The binder covers a surface of helices, strands and loops on an Imm63 family immunity protein from Gordonia. One end of this surface is rich in charged loop residues, the middle presents the polar face of a helix, and the other end holds a cluster of aromatic side chains.

Target sequence: MTDTDGDPQSRLDGLKLRLNEAVRHFEQVAGEKVRRAELPGEFPDSPGGFLSVDPDGRYRFEIRERGEPTALIVSDRIDEVVLGVMSDVASSHAQSAALRHPDYESVNDARRLWFPRWSRLMHSLSPEWGRHTDREISEILKTYPFD

Starting design, a helical minibinder of 72 residues: MSERERERARELVRYLIRRLLKYSTKKVSEELLEEMIDKVAEIAIKRKLPSKEILRLAKEIFEEYMEKLEEQ

Modelled complex:
């Protein structure tokens, strides 16, 4: 382990590398391009928010508005931040696919179309991420069952 | 109004609304989604709302639109 593992800039570079790898993997398994607007940017004023590392070494995805930070994901682990970003990418792509699905007009709840696709995309990226997504879907349906 | 600031607000609102759709049984067309995003983003920029208030506004407008869909 080098001193750069504790340095905020070095940790941020590692986070960005891991996210880029996950994005390339997603594009491969989904067959769909991920636009830059779907991802956090490099600067505080980026349209999709940005990644940072705080002085305590925690990884952050956040959006700042007029100098006030709003952190959307904070974790000691790179994998948890990358999972959170990629879950949102996958759900967004699944929602868009549902709008084009031949059964769209016949279902009463579009989640019947995009929850399964969201799950499949996350499983393709990682079995562990797929299980996490399935648990999230199960919890959602307990409170907000399909219509 | 800066184009970057407008795009930033729109992407934040889109992000939030897409997360709220996990909890909604109603179908939302592409046109309705963009309408909600436009409405929230215009107010947020005009009033220079911080991100926390943008999130609150987006939830309120989302709920308003879902109520209208239910009445149909």
């Amino acid at each position: 382990m080098t001193d750069t593992d504790g340095d905020p800039q070095s940790r941020l570079d590692g986070l960005k590398l891991r996210l880029n790898e996950a994005v390339r993997h997603f594009e491969q398994v989904a067959g769909e391009k991920v636009r830059r607007a779907e991802l956090p940017g490099e600067f505080p004023d980026s349209p999709g928010g940005f990644l940072s590392v705080d002085p305590d070494g925690r990884y952050r995805f956040e959006i700042r508005e007029r100098g006030e930070p709003t952190a959307l994901i904070v974790s000691d682990r790179i994998d948890e931040v990358v999972l959170g970003v990629m879950s949102d990418v996958a759900s967004s792509h699944a929602q868009s696919a549902a709008l084009r699905h031949p059964d769209y007009e016949s279902v009463n709840d579009a989640r019947r179309l995009w929850f399964p696709r969201w799950s499949r995309l996350m499983h393709s990226l990682s079995p562990e991420w797929g299980r996490h997504t399935d648990r999230e879907i199960s919890e959602i349906l307990k409170t907000y069952p399909f219509d | 109004m800066s184009e970057r600031e407008r795009e930033r607000a729109r992407e934040l609102v889109r992000y939030l609304i897409r997360r709220l759709l996990k909890y909604s049984t109603k179908k939302v067309s592409e046109e309705l989604l963009e309408e909600m995003i436009d409405k929230v983003a215009e107010i947020a920029i005009k009033r220079k709302l911080p991100s926390k208030e943008i999130l609150r506004l987006a939830k309120e407008i989302f709920e308003e639109y879902m109520e209208k869909l239910e009445e149909q």

All structures and binding outcomes here are computed estimates of how good the interface is, and no experiment backs them.

In the starting design, helix 1 makes most of the contacts. Binder R8 pairs with target E65, binder Y15 and R19 both engage target D88, and binder R18 lies against target S92 and Q95. Binder K22 and Y23 reach the aromatic end, and the following loop brings binder K27 to the target backbone around Y104. Each trial makes a script-chosen mutation in the working design, meaning the best binder so far.

Predicted summary for K27→W: a large setback. In the loop after helix 1, the lysine hydrogen-bonds to the backbone of target Y104 and V107 and rests against Y104 and A110. With tryptophan there, the binder cannot be placed reliably on the target. A slender chain with an amino tip suits exposed backbone carbonyls, and a rigid indole probably cannot reach them in the same way.

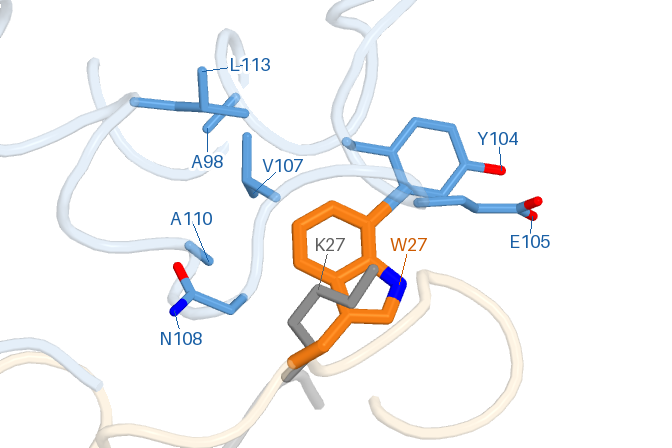
K27→W beside target Y104, V107 and A110, with the old side chain in gray, the new one in orange and target residues in blue. Each close-up shows one of several predicted models, with close polar atoms joined by dashes; some don't hold up in repeat predictions, and the text doesn't count them.

In comparison to the working design, the binder carrying L21→V shows a large loss of predicted affinity. Binder L21, on helix 1, only grazes target Q95, R111 and W114, yet the valine variant has no dependable docking position. Such light contacts do not explain the result. One possibility is that β-branched valine, a poorer helix former, disturbs the turn that positions binder K22.

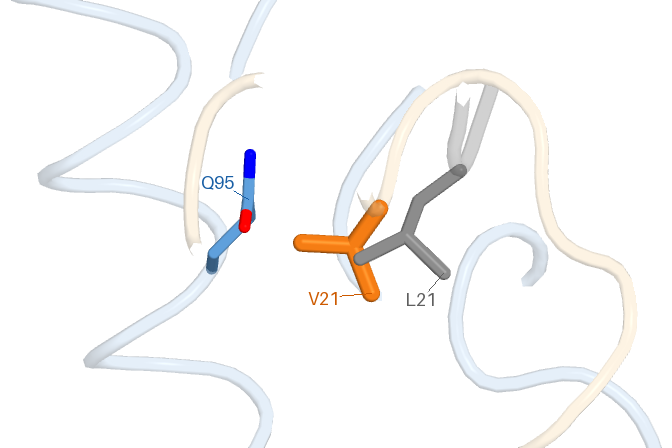
L21→V next to target Q95.

By the model's reckoning, the K22→E variant is a much weaker binder than the working design. Near the end of helix 1, the lysine lies against target W114, W118 and I140 and forms a salt bridge with E136, while its backbone hydrogen-bonds to target R111. The variant yields no convincing complex. Glutamate would bring a negative charge toward target E136, plausibly turning attraction into repulsion.

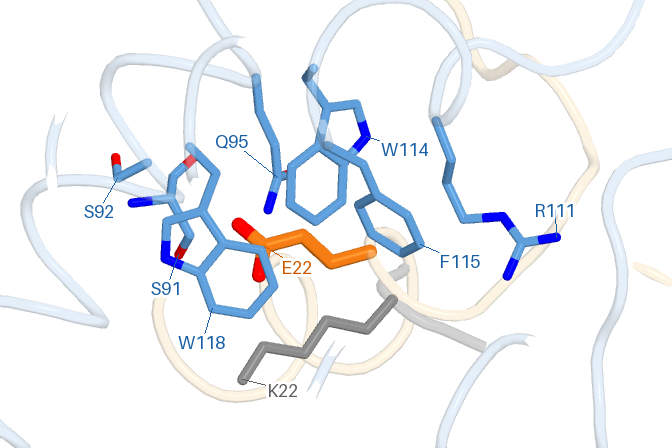
K22→E laid onto the earlier design's pose, among target R111, W114, F115 and W118.

One would expect the R18→L variant to bind the target far more weakly than the working design. The helix 1 arginine hydrogen-bonds to target S92 and presses against S92 and Q95, whereas leucine keeps only the contacts with Q95. The binder shifts, picking up contacts with target R35, A37 and E38, while binder Y15 and R19 lose their polar bonds to target D88. The arginine seems to help hold the helix in register.

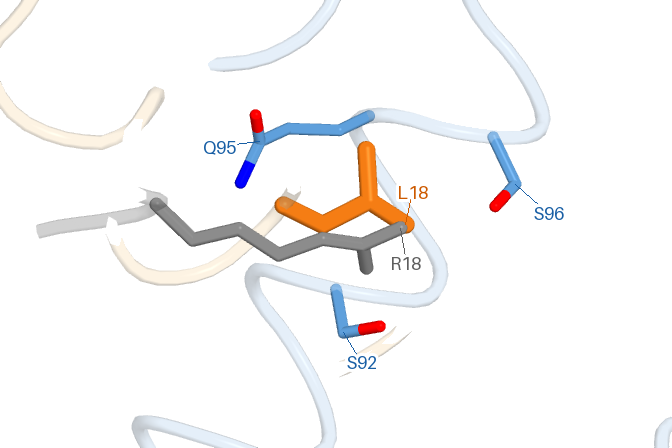
R18→L facing target S92, Q95 and S96.

For V28→L, the prediction is a setback. This loop valine only brushes target L99 and Y104. With leucine, the backbone at this position gains a hydrogen bond to target Y104, and binder R8 gains a salt bridge with target D45. These added contacts do not account for the poorer result, and valine stays.

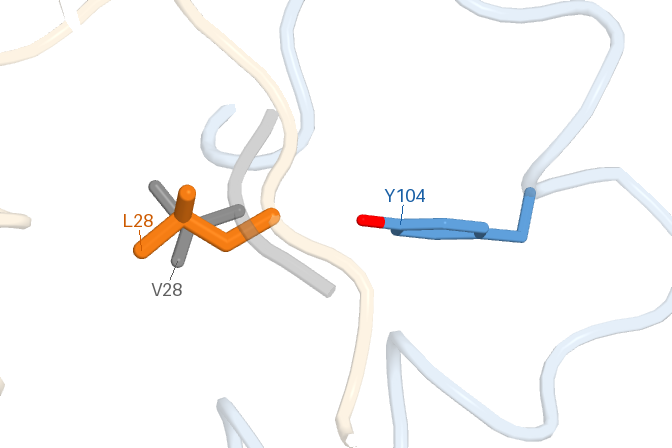
V28→L near target Y104.

Compared with the working design, the binder carrying L21→R loses predicted affinity. Unlike the lightly touching leucine, arginine lies against target Q95 and hydrogen-bonds to it. New contacts also appear with target F115, E68 and E65, but binder R18 no longer packs against Q95. The two arginines may be competing for the same glutamine.

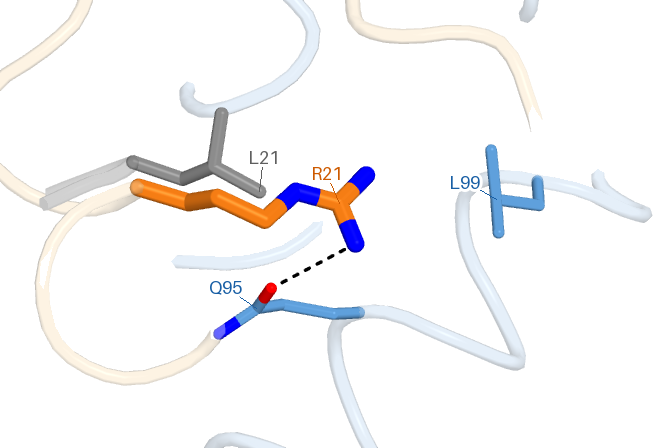
L21→R with target Q95 and L99.

The model rates the L21→H variant a much weaker binder than the working design. Leucine's slight contact with the target gives way to a complex with no well-defined arrangement. Valine, arginine and histidine all fall short here, which suggests that leucine's combination of hydrophobicity and helix preference matters more than its direct contacts. Arginine, the best helix former of those replacements, costs the least.

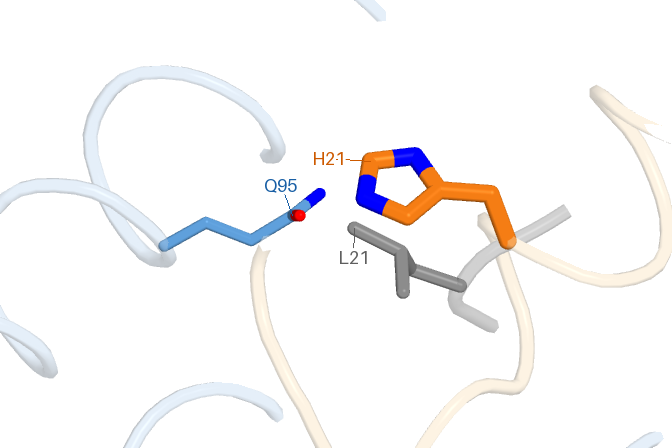
L21→H beside target Q95.

The K27→Q variant is expected to bind far more weakly than the working design. Glutamine still touches target Y104 and hydrogen-bonds to its backbone, but it drops the bond to target V107 and the contact with A110. Together with the tryptophan result, this suggests that the target loop needs lysine's reach and positive charge, and that a neutral hydrogen-bond donor is not enough.

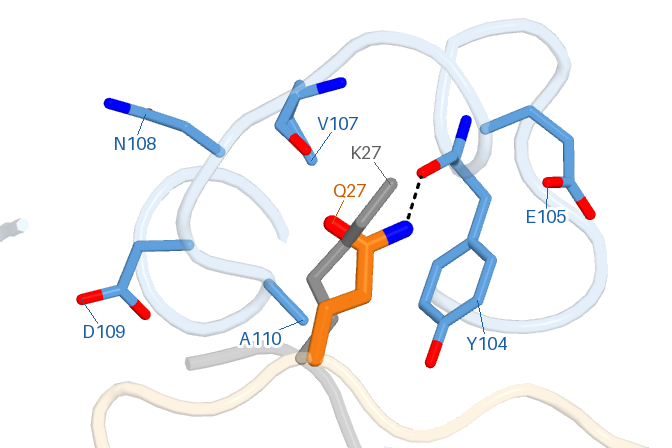
K27→Q alongside target Y104, V107, N108 and A110.

Predicted summary for R18→M: a large setback. Where arginine engages target S92 and Q95, methionine leaves the binder without a trustworthy placement. Methionine is long and flexible but, like leucine, has no side-chain hydrogen-bond donor. This polar stretch of target helix therefore appears to need the guanidinium group as well as a chain to lean on.

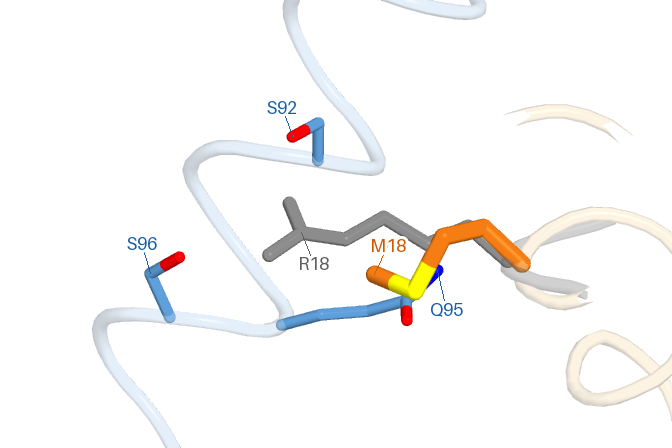
R18→M laid onto the earlier design's pose, by target S92, Q95 and S96.

In comparison to the working design, the binder carrying R8→Q shows essentially no change in predicted affinity. Early in helix 1, the arginine touches target D45, hydrogen-bonds to the backbone of R64 and pairs with E65. Glutamine trades all of this for contact with target P47. A salt bridge at this end may be worth little, perhaps because water competes for both charges. The mutation is not carried forward.

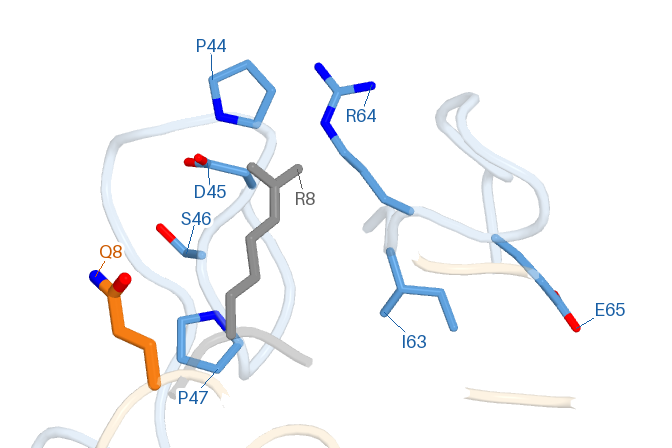
R8→Q among target D45, P47, R64 and E65.

By the model's reckoning, the E7→I variant is a stronger binder than the working design. Neither residue at this helix 1 position makes a lasting contact with the target, so the effect looks indirect. Binder E5 gains a salt bridge with target R66, although it also comes close to the like-charged target E65. Binder R8 gains a salt bridge with target D45, and binder T25 loses its contact with target D147. Removing the glutamate may free the neighboring charged side chains to pair with the target. E7→I joins the working design.

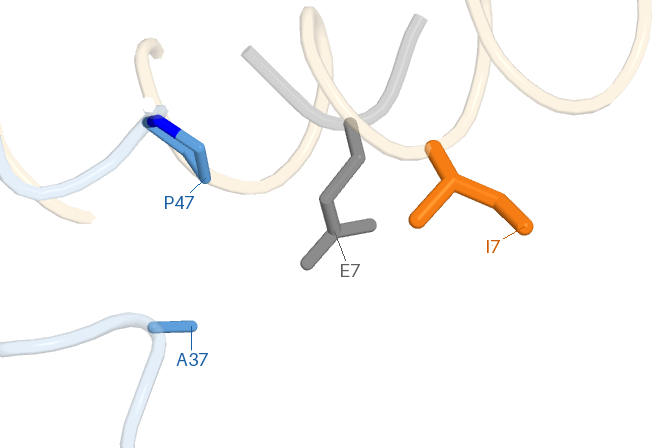
E7→I with target A37 and P47.

One would expect the Y23→K variant to bind far more weakly than the updated working design. At the end of helix 1, the tyrosine sits against target I140 and Y144, while lysine reaches only Y144. Among other rearrangements, binder T25 regains contact with target D147 and binder E5 loses its salt bridge with target R66. A broad aromatic ring probably covers this hydrophobic patch better than a narrow, charged chain.

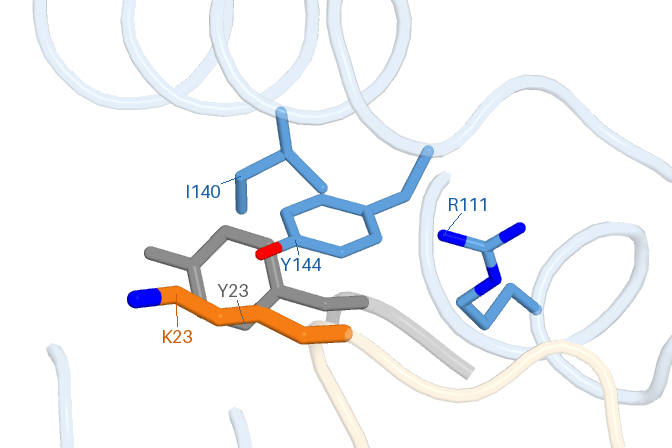
Y23→K near target R111, I140 and Y144.

For Y15→K, the prediction is an improvement. In the middle of helix 1, the tyrosine lies on target L72 and D88 and hydrogen-bonds to D88. Lysine takes different partners, bonding to the backbone of target E38 and touching G48. Binder R19 now rests on target L72, and binder R18 gains a hydrogen bond to target Q95 and packing against S92, though it gives up a bond to the S92 backbone. Binder K26 and P50 lose contacts with target D147 and R66, respectively. The benefit may come from the new backbone bond, from the room left for the nearby arginines, or from both. The working design now carries E7→I/Y15→K.

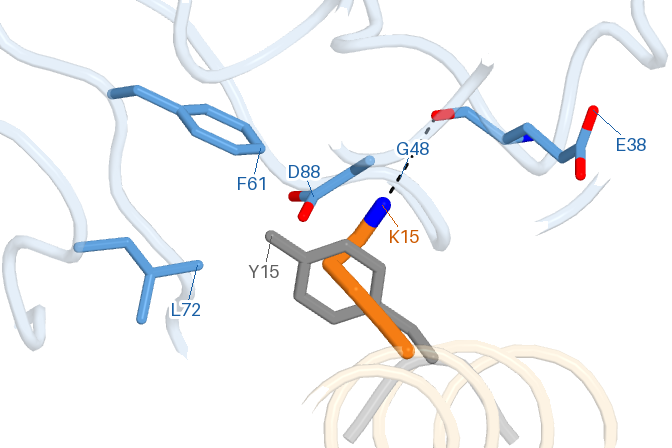
Y15→K among target E38, G48, L72 and D88.

Against this working design, the binder carrying R18→L shows a loss of predicted affinity. The arginine side chain now hydrogen-bonds to target S92, Q95 and S96. Leucine preserves the packing and the bond from its own backbone to Q95, but none of the side-chain bonds. The binder shifts again, with its R8 leaving target D45 for R36, A37 and L39. The penalty is milder than in the starting design, but it points to the same anchoring role.

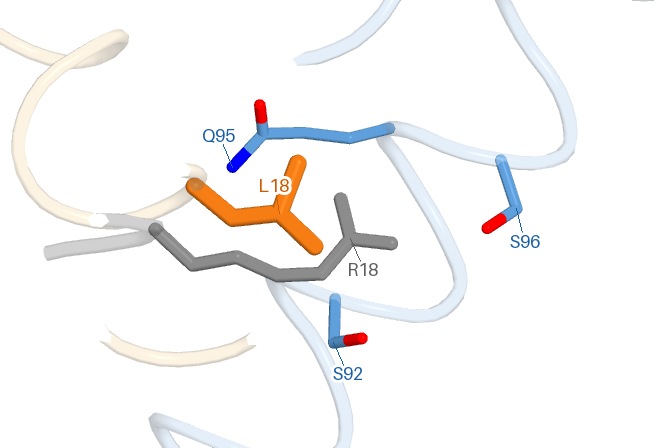
R18→L in the E7→I/Y15→K background, facing target S92, Q95 and S96.

The model rates the T25→P variant about as good a binder as the working design. Threonine and proline both rest against target D147. The binder loop apparently accepts proline's constrained backbone and has little need of the hydroxyl group. With no clear gain, threonine stays.

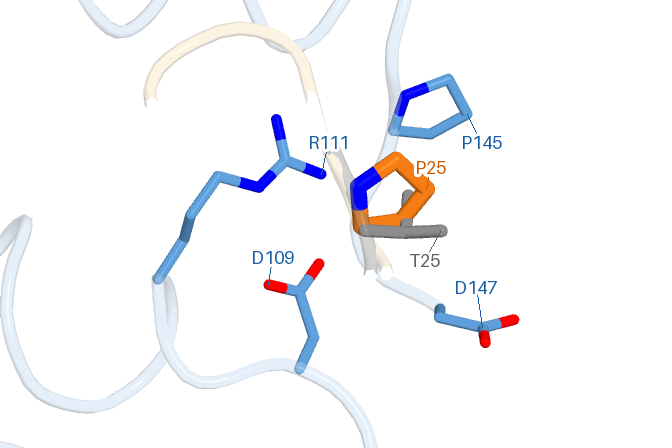
T25→P near target R111, P145 and D147.

The K22→M variant is expected to bind far more weakly than the working design. Methionine retains the contacts with target W114, W118 and I140 and the backbone bond to R111, but it cannot form the salt bridge with E136. Farther along the helix, binder L12 and R19 lose touch with target I63 and L72, respectively. Since the local packing survives, the missing charge is the likely cause. Lysine's amino group may also interact favorably with the tryptophan rings.

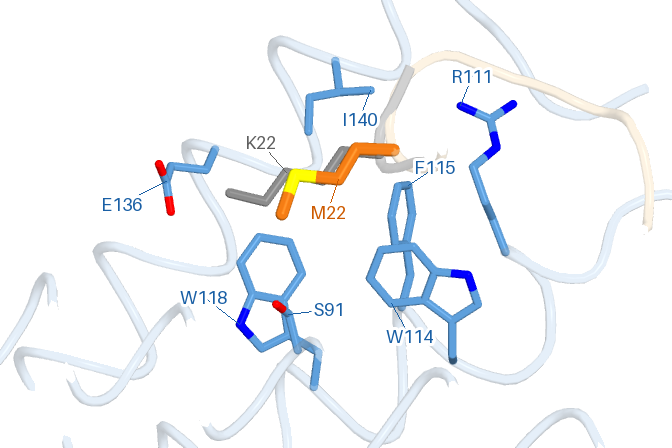
K22→M among target W114, W118, E136 and I140.

Predicted summary for K22→L: a setback. Leucine likewise keeps the hydrophobic contacts and the backbone bond while giving up the pairing with target E136. Binder R19 comes away from target L72, and binder S51 from target I63. The contacts do not show why leucine costs less than methionine, but every replacement tried here is consistent with a need for positive charge.

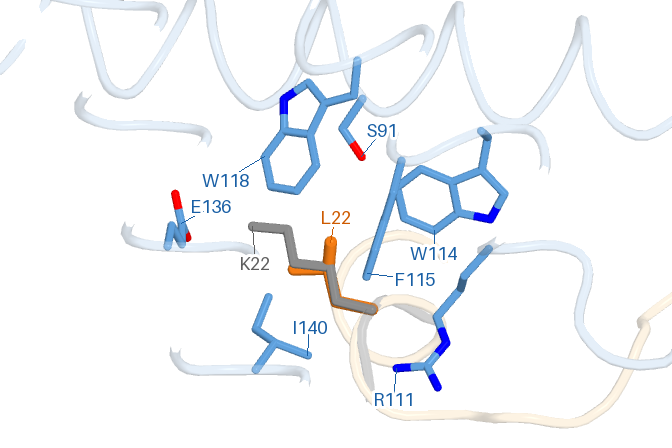
K22→L beside target W114, W118, E136 and I140.

Compared with the working design, the binder carrying Q72→R shows about the same predicted affinity. This is the binder's C-terminal residue, and neither side chain makes a stable contact with the target. The added charge is probably too remote to matter, and the mutation is not kept.

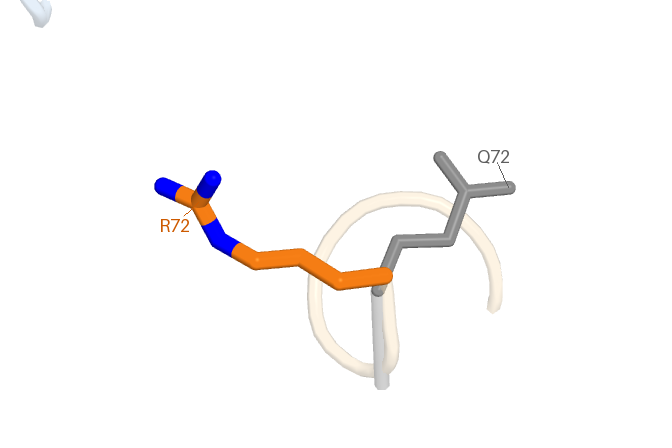
Q72→R, with no target residue close enough to be drawn.

The best design overall carries E7→I/Y15→K. It is predicted to bind much better than the starting design, and its interface is modelled with confidence.

Final sequence: MSERERIRARELVRKLIRRLLKYSTKKVSEELLEEMIDKVAEIAIKRKLPSKEILRLAKEIFEEYMEKLEEQ

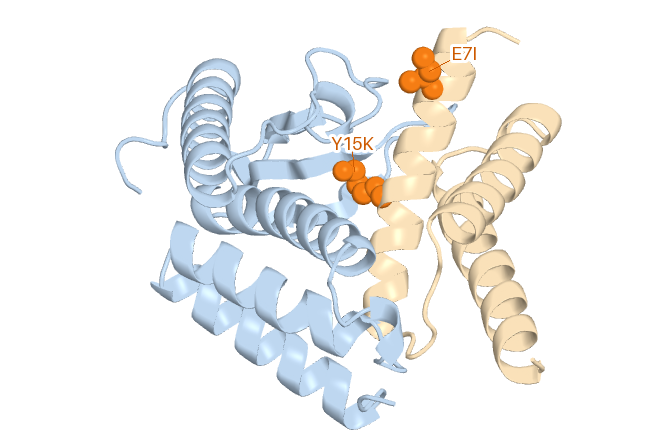
The whole final complex, with the target in pale blue, the binder in pale orange and the side chains changed by E7→I/Y15→K as orange spheres.

For this target, the predictions favor an interface carried by helix 1 and the loop after it, with long, positively charged side chains at specific sites. Binder position 18 does best as arginine, hydrogen-bonding to target S92, Q95 and S96. Position 22 favors a lysine that crosses target W114 and W118 and pairs with E136, and position 27 a lysine that reaches the backbone of target Y104 and V107. At position 15, a lysine bonded to the backbone of target E38 is preferred to tyrosine. Alongside these charges, the predictions favor tyrosine at position 23 against target I140 and Y144, leucine at 21, and isoleucine over glutamate at 7, although the latter two make little or no direct contact.

Binder positions 8, 25 and 72 each tolerate the one substitution tried. The predictions argue against hydrophobic replacements at 18, removing or reversing the charge at 22, glutamine or tryptophan at 27, lysine at 23, leucine at 28, and β-branched or polar residues at 21.